# Reading a nanobody's interface with a Butyrivibrio DUF7768 protein

The surface this nanobody covers is a patchwork of strand, loop and helix, where small hydrophobic side chains mix with threonines, lysines and exposed backbone. It belongs to a DUF7768 domain-containing protein from an unclassified Butyrivibrio, and the sequence may be just one domain of that protein.

Target: MSRPLAYVTSAWSEDDIEAKETAIKYCRRLYQAGYSPICPLLLQKEFLDDDDNKEHKDRIDMAEELLRRSRVVVVCGKATDENVKTDIALAKRLGIVSTTLDGILNVDKKTK

Starting nanobody: EVQLVESGGGLVQAGGSLRLSCVASGIDIADDLMAWYRQPPGNERDWVATIQGRHTFYADSVKGRFTVSRDNAKNTLYLQMNSLEPEDTATYYCWDVVNNIWGQGTLVTVSS

The two are predicted to dock like this:
């Protein structure tokens, strides 16, 4: 059985180590809930220089491709920055459902 | 000025109903990813419900009793709360996830 893709978006932190550790925890919870989490903070940010204009644009293009293939966008944390806002806006344009981490973790319990 | 203002809270006996409103001013919340949270006395803020478009998500503790909805013409998010229990006692907050704006809260007290 396939695990549906869940695009993880969360506000960036000034502390890259803390942001990465927190993103790992979010992804772990989604994995335990039966999803295939994908998180740009743990992927594209590791090999792209977002301060370079071309690589920033390329990251946005990659995000769009990932979103098109995602079942859902999951907003993690209780704060939203411009990165999260951009991801939600892209998902809305593509018709991809956005929800919160708490929301998605409770979706299937009543059907079983 | 951009703000969300909750209203409709109050004192109600167990088994009763309340309808909370979250009126936005200074922003348009139509089609935004929105959520309701609650903070019981002396506790952390807990997730209640999430809405995006026609998609709704509920915490297990409120499923079947609470309904989140939105009236785009009135720029207002609602939470209909039925079959209230003392454990539902909390300050209820709305959150515009897209714009990262929280309301100031409305107190709901459910007496036995």
């Amino acid at each position: 059985m396939s695990r549906p893709l869940a695009y993880v978006t969360s506000a960036w932190s000034e502390d890259d180590i803390e942001a990465k550790e927190t993103a790992i925890k979010y992804c772990r919870r989604l994995y335990q809930a039966g999803y295939s989490p994908i998180c740009p903070l743990l992927l594209q940010k590791e090999f792209l220089d977002d301060d370079d204009n071309k690589e920033h644009k390329d990251r946005i293009d990659m995000a769009e491709e990932l979103l098109r293939r995602s079942r859902v966008v999951v907003v993690c944390g209780k704060a939203t920055d411009e990165n999260v806002k951009t991801d939600i806006a892209l998902a809305k344009r593509l018709g991809i459902v956005s929800t919160t981490l708490d929301g998605i973790l409770n979706v299937d319990k009543k059907t079983k | 000025e951009v703000q969300l203002v909750e209203s409709g809270g109050g004192l109600v006996q167990a088994g009763g109903s309340l309808r909370l409103s979250c009126v936005a001013s200074g922003i348009d919340i139509a089609d935004d990813l929105m959520a309701w949270y609650r903070q019981p006395p002396g506790n952390e803020r807990d997730w209640v419900a999430t809405i995006q478009g026609r998609h709704t998500f509920y915490a297990d503790s409120v499923k079947g009793r609470f309904t989140v909805s939105r009236d785009n013409a009135k720029n207002t998010l609602y939470l209909q709360m039925n079959s209230l229990e003392p454990e539902d006692t909390a300050t209820y907050y709305c959150w515009d996830v897209v714009n990262n704006i929280w309301g100031q809260g409305t107190l709901v007290t459910v007496s036995s």

Every structure and outcome here is a computed prediction, and none comes from an experiment. Numbering runs sequentially along each chain and follows no antibody scheme. Substitutions are always in the binder, and each variant is built on the best design so far and compared with it.

## CDR3 and the neighbouring loops

Binder Asn100, in CDR3, rests against target Ala79 and Thr80 and hydrogen-bonds to the Thr80 backbone. Should changing Asn100 to Leu make the nanobody bind worse?

Result: Yes, it is predicted to bind worse, and no reliable pose emerges. Leucine is similar in size but has no amide, so the missing hydrogen bond is a likely cause.

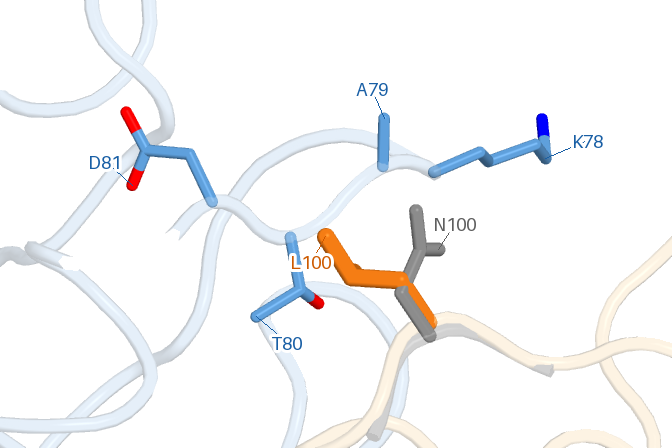
Asn100 to Leu, laid onto the earlier pose near target Ala79 and Thr80, with the old side chain gray, the new one orange and target residues blue. Only one of the repeated predictions is pictured each time, with dashes for its possible hydrogen bonds; the discussion ignores those that don't recur across predictions.

In CDR2, His55 lies against target Val97, while Asn100 still holds the Thr80 backbone. Is His55 to Val with Asn100 to His an upgrade?

Result: No, a predicted downgrade, again without a dependable pose. Histidine can form hydrogen bonds, but its ring may not place them where asparagine does. Either substitution could be responsible.

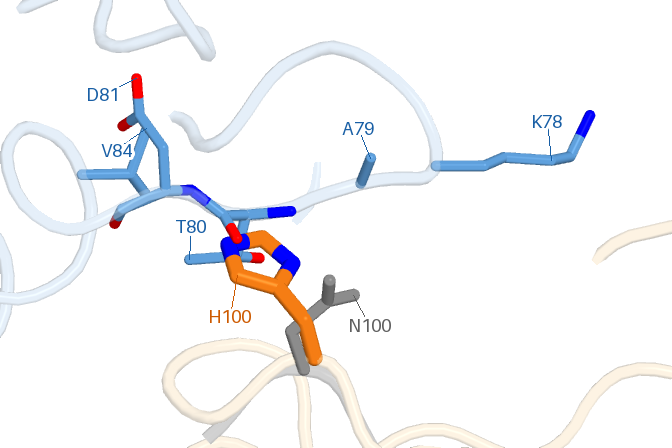
Asn100 to His, laid onto the earlier pose near target Ala79, Thr80 and Asp81.

Gln52 in CDR2 only grazes target Val97 and Ser98, and Val98 in CDR3 sits against target Ile88. How do Gln52 to Asn and Val98 to Thr affect complex formation?

Result: Complex formation is predicted to be favoured, and both are carried forward. Asn52 hydrogen-bonds to the target's Ser98 backbone, suggesting that the shorter amide fits better, while Thr98 keeps the Ile88 contact. Elsewhere, binder Asp31 gains a salt bridge to Lys92, Trp95 reaches Thr80, Trp102 bonds to the Lys78 backbone, and Tyr37 leaves Lys78. Neither substitution can be credited alone.

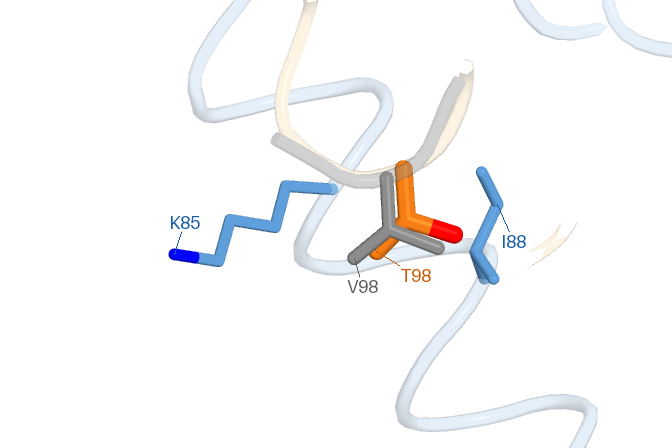
Val98 to Thr beside target Lys85 and Ile88.

Trp95 in CDR3 spreads across target Lys78, Ala79 and Thr80. Would Trp95 to Tyr weaken binding?

Result: Yes, binding is expected to weaken. Tyrosine merely brushes Lys78 and Ala79, and binder Arg45 and Trp102 lose their hydrogen bonds to the Lys78 backbone. The larger indole probably helps seat this whole loop.

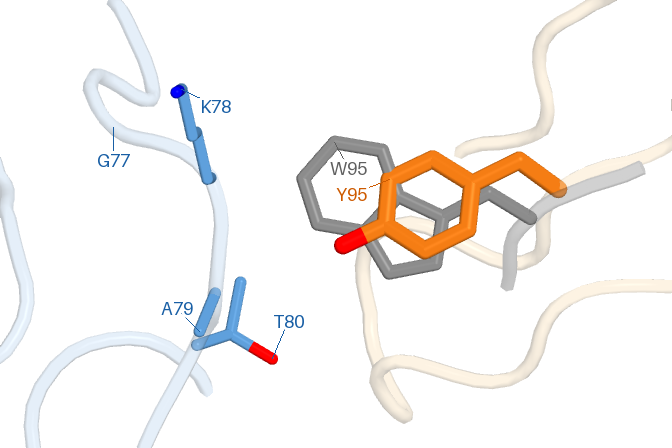
Trp95 to Tyr beside target Lys78, Ala79 and Thr80.

Binder Thr98 leans on target Ile88. Is Thr98 to Ile an upgrade?

Result: No, a large predicted downgrade, with no trustworthy pose. Valine and threonine both fit here and are nearly the same size, so isoleucine's extra carbon may crowd the helix.

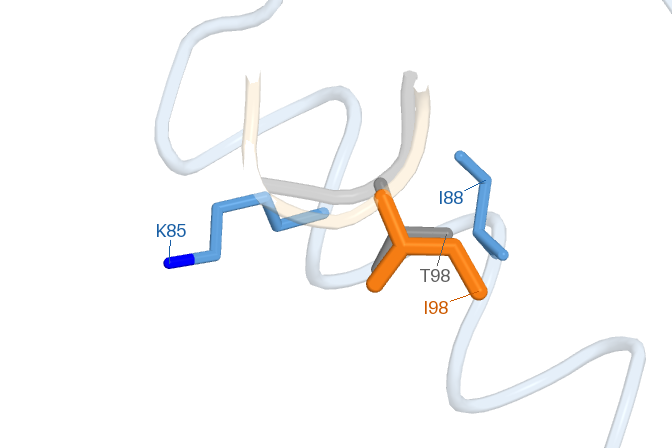
Thr98 to Ile beside target Lys85 and Ile88.

Asn100 retains its contacts with target Ala79 and Thr80, including the backbone bond. What does Asn100 to Ala do to complex formation?

Result: It is predicted to be strongly disfavoured, and the pose is uncertain. Since both leucine and the smaller alanine fare poorly, the amide probably matters more than bulk.

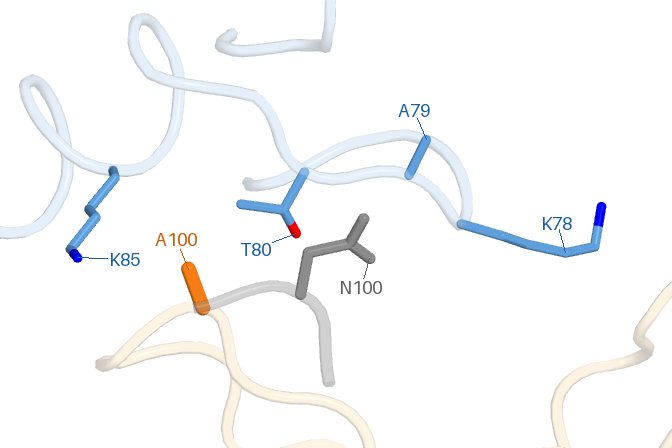
Asn100 to Ala near target Lys78, Ala79 and Thr80.

## CDR2 and the edges of the interface

Tyr58 in CDR2 makes only glancing contact with target Asn106 and Lys110. Should Tyr58 to Phe bind worse than the best design so far?

Result: No, it should bind better according to the prediction, and Phe58 is kept. Without the hydroxyl, the ring still just skims Asn106. The contacts do not explain the gain.

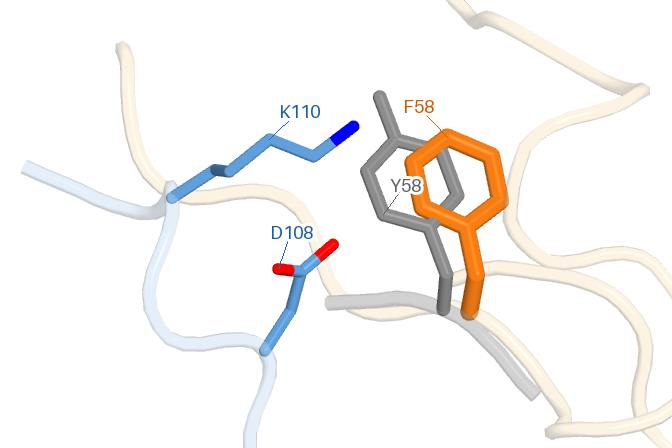
Tyr58 to Phe near target Asp108 and Lys110.

Binder Thr56 has no lasting target contact, while Phe57 covers target Thr99 and Gly103. Is Thr56 to Ala with Phe57 to Tyr an upgrade?

Result: No, it is modelled as a downgrade. Ala56 stays out of contact, Tyr57 lies against Val107 instead of Thr99 and Gly103, and binder His55 loses target Val97. The added hydroxyl may displace the ring, though Ala56 could also contribute.

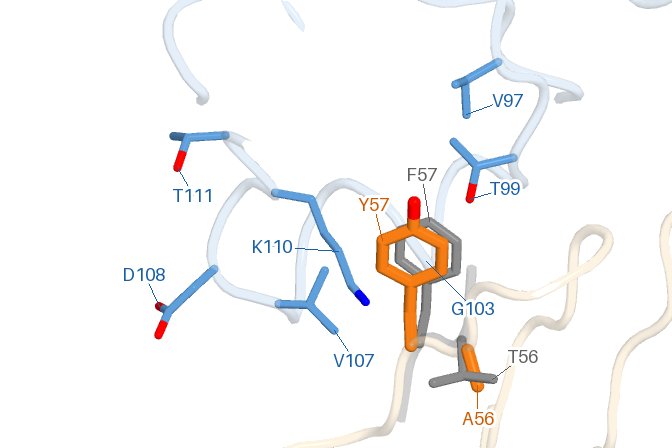
Phe57 to Tyr and Thr56 to Ala near target Val97, Thr99, Gly103 and Val107.

Asp31 in CDR1 forms a salt bridge with target Lys92, and Asn100 bonds to the Thr80 backbone. What is the effect of Asp31 to Gly with Asn100 to Gly on complex formation?

Result: It is predicted to be heavily disfavoured. The glycines scarcely reach Lys92 and Thr80. Binder Trp95 also loses Thr80, and Asn99 loses its hydrogen bond to Lys85. The earlier variants make position 100 a suspect, but the two effects cannot be separated.

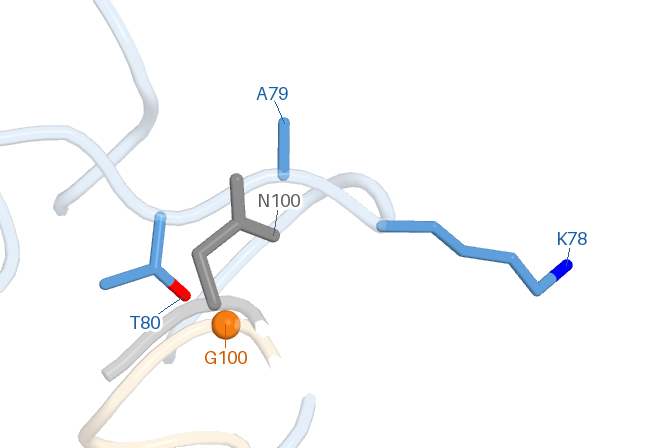
Asn100 to Gly beside target Lys78, Ala79 and Thr80.

Thr56 in CDR2 makes no steady contact with the target. Would Thr56 to Tyr bind worse?

Result: Yes, weaker binding is predicted. Tyr56 finds no steady partner either. Binder Tyr37 gains a hydrogen bond to Asp102, but Arg45 loses its Lys78 bond and Trp95 loses Thr80. The effect seems indirect, perhaps through the shape of CDR2.

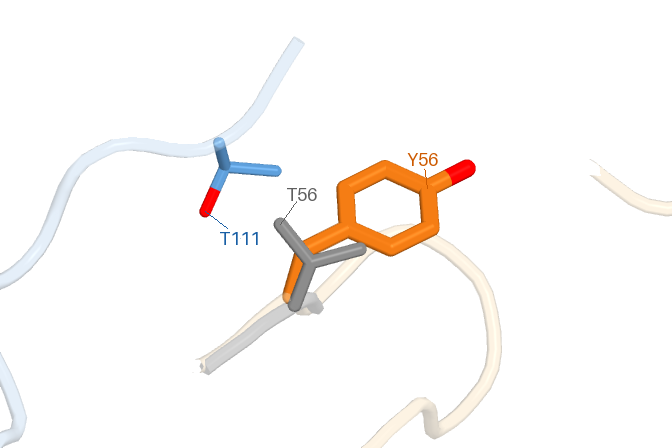
Thr56 to Tyr near target Thr111.

Also in CDR2, Arg54 has no stable target partner and Phe58 lightly touches target Asn106. Is Arg54 to Gln with Phe58 to Asn an upgrade?

Result: No, the computed outcome is a downgrade. Gln54 remains unengaged, Asn58 still grazes Asn106, and binder Tyr37 gains the Asp102 hydrogen bond. These contacts offer no explanation for the decline.

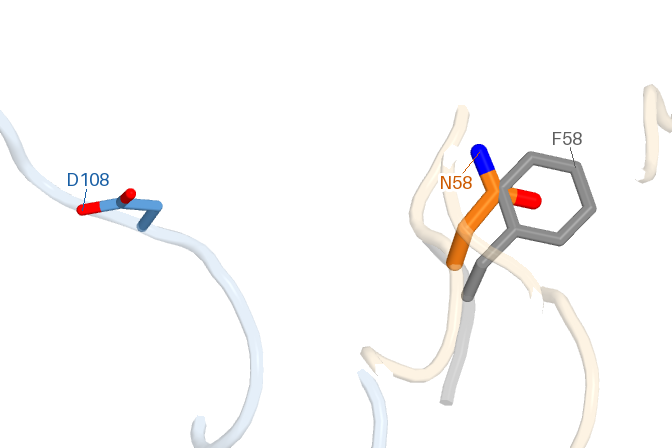
Phe58 to Asn near target Asp108.

## The target's strands and flanking helices

Leu33 in CDR1 nestles against target Val75, Ser98 and Thr99, and Phe57 covers Thr99 and Gly103. How does complex formation respond to Leu33 to Tyr with Phe57 to Ala?

Result: It is predicted to be strongly disfavoured, with no convincing pose. Tyrosine may be too large for leucine's place, and alanine too small to replace a ring. Either could account for the loss.

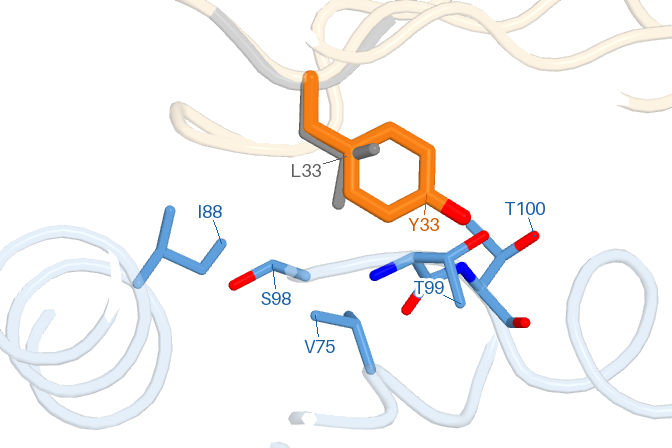
Leu33 to Tyr, laid onto the earlier pose near target Val75, Ser98 and Thr99.

Binder His55 rests on target Val97. Should His55 to Arg bind worse than the best design so far?

Result: Yes, far worse in the prediction. Arginine hardly meets Val97, and the binder shifts on the target. A long, charged side chain is probably a poor substitute for a compact ring against valine.

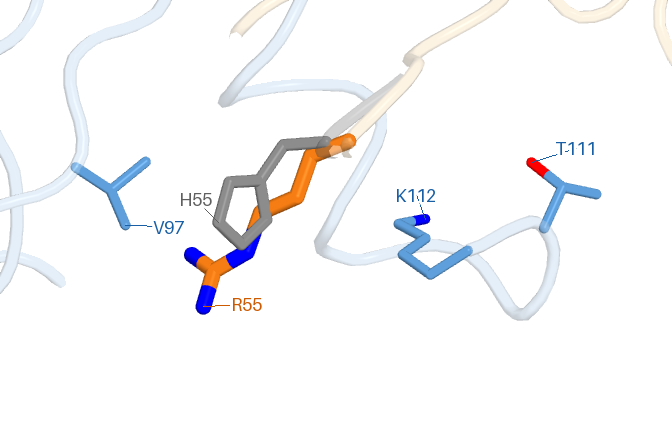
His55 to Arg near target Val97, Thr111 and Lys112.

Phe57 lies over target Thr99 and Gly103, and Asn99 in CDR3 hydrogen-bonds to target Lys85. Is Phe57 to Asp with Asn99 to Gly an upgrade?

Result: No, a predicted downgrade. Asp57 keeps only Gly103, and Gly99 has no steady contact. Binder Tyr37, Trp47 and Asp60 gain contacts with Asp102, Val107 and Asp108 respectively, while Leu33 loses Val75, Arg45 loses Lys78 and Trp95 loses Thr80. Giving up both a ring and a hydrogen bond plausibly outweighs the gains.

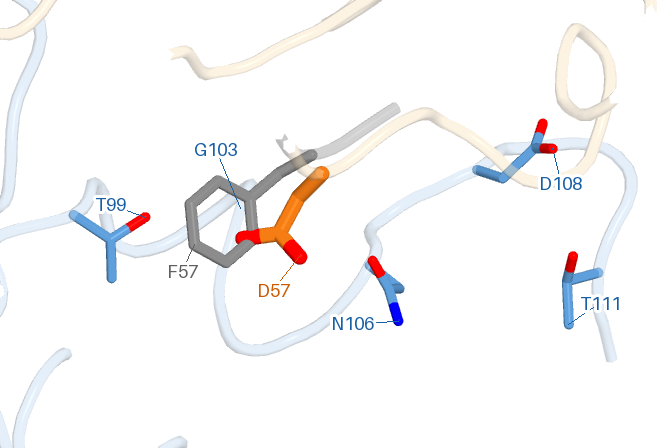
Phe57 to Asp near target Thr99, Gly103 and Asn106.

The ring of Phe57 spans target Thr99 on the strand and Gly103 on the helix. What does Phe57 to Trp mean for complex formation?

Result: It is predicted to be favoured, and Trp57 is carried forward. The indole keeps both contacts and adds target Val97. Because glycine has no side chain, it likely leaves room for a broad ring to lie flat.

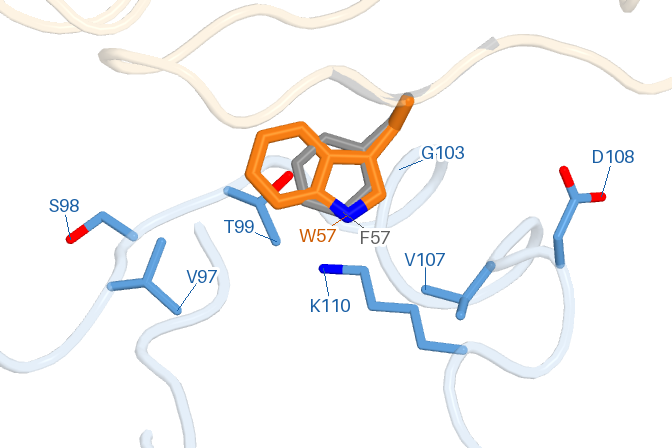
Phe57 to Trp beside target Val97, Thr99 and Gly103.

Binder Asp31 both touches target Lys92 and pairs with its charge. Would Asp31 to Ile bind worse?

Result: No, predicted binding is about the same, and Asp31 stays. Ile31 lies against Lys92 and makes a backbone hydrogen bond with it. Together these may offset the lost salt bridge.

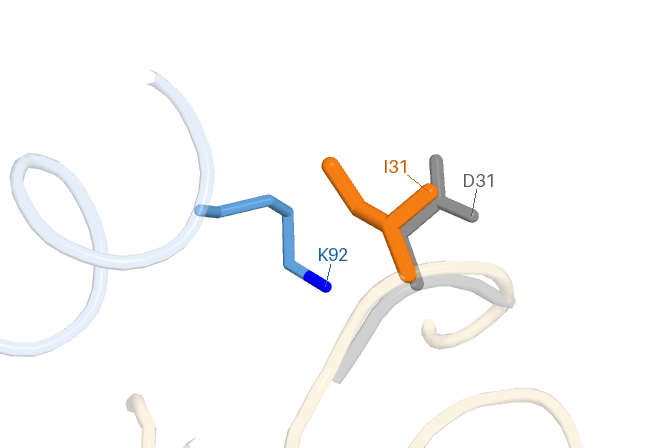
Asp31 to Ile beside target Lys92.

In CDR2, Thr50 touches and hydrogen-bonds to target Thr100, and Asn52 bonds to the target's Ser98 backbone. Is Thr50 to Trp with Asn52 to Val an upgrade?

Result: No, a large computed downgrade, with no reliable pose. Tryptophan probably crowds the strand, and valine's side chain cannot hydrogen-bond. Their separate shares are unknown.

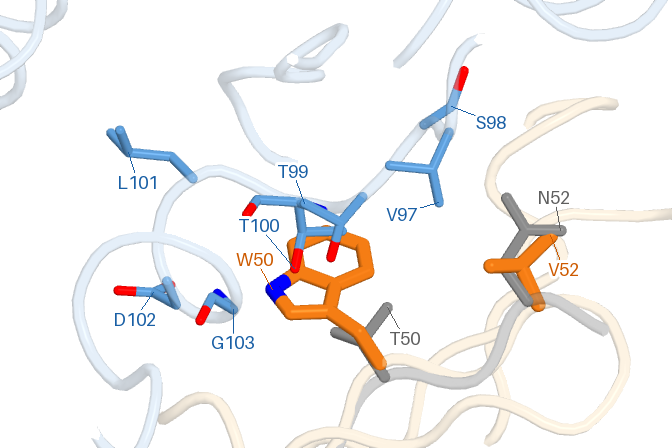
Thr50 to Trp and Asn52 to Val, laid onto the earlier pose near target Ser98, Thr99 and Thr100.

## What this target wants from a binder

The best design overall combines Gln52 to Asn, Phe57 to Trp, Tyr58 to Phe and Val98 to Thr. It is predicted to bind far better than the starting nanobody, and its interface is modelled with confidence.

Final nanobody: EVQLVESGGGLVQAGGSLRLSCVASGIDIADDLMAWYRQPPGNERDWVATINGRHTWFADSVKGRFTVSRDNAKNTLYLQMNSLEPEDTATYYCWDVTNNIWGQGTLVTVSS

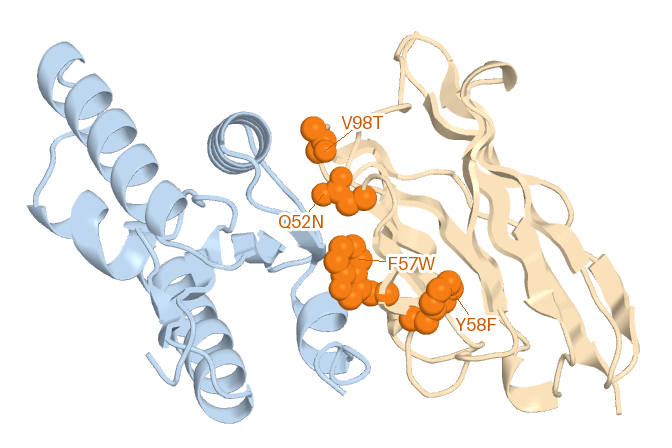
The whole final complex, with the target pale blue, the binder pale orange and the side chains that differ from the start as orange spheres.

The predictions favour broad rings at two binder positions: Trp95 across the target's Lys78 to Thr80 loop, and Trp57 over its Val97, Thr99 and Gly103. They also favour compact polar side chains, most clearly Asn100 at the Thr80 backbone. Binder Thr50, Asn52 and Asn99 bond to target Thr100, Ser98 and Lys85 respectively, although they change only in paired substitutions.

Binder Leu33 and His55 provide packing along the strand region, and framework Trp47 covers target Asp102, Gly103 and Asn106. Position 98 appears to need something no larger than valine or threonine. Phenylalanine is preferred at 58 for unclear reasons, while position 31 accepts either aspartate or isoleucine.

The predictions argue against replacing Asn100, shrinking the rings at 57 or 95, and placing arginine at 55 or isoleucine at 98. Large aromatics at 33 and 50 look risky on the evidence of paired substitutions, and tyrosine is disfavoured at 56 even though that position makes no steady contact with the target.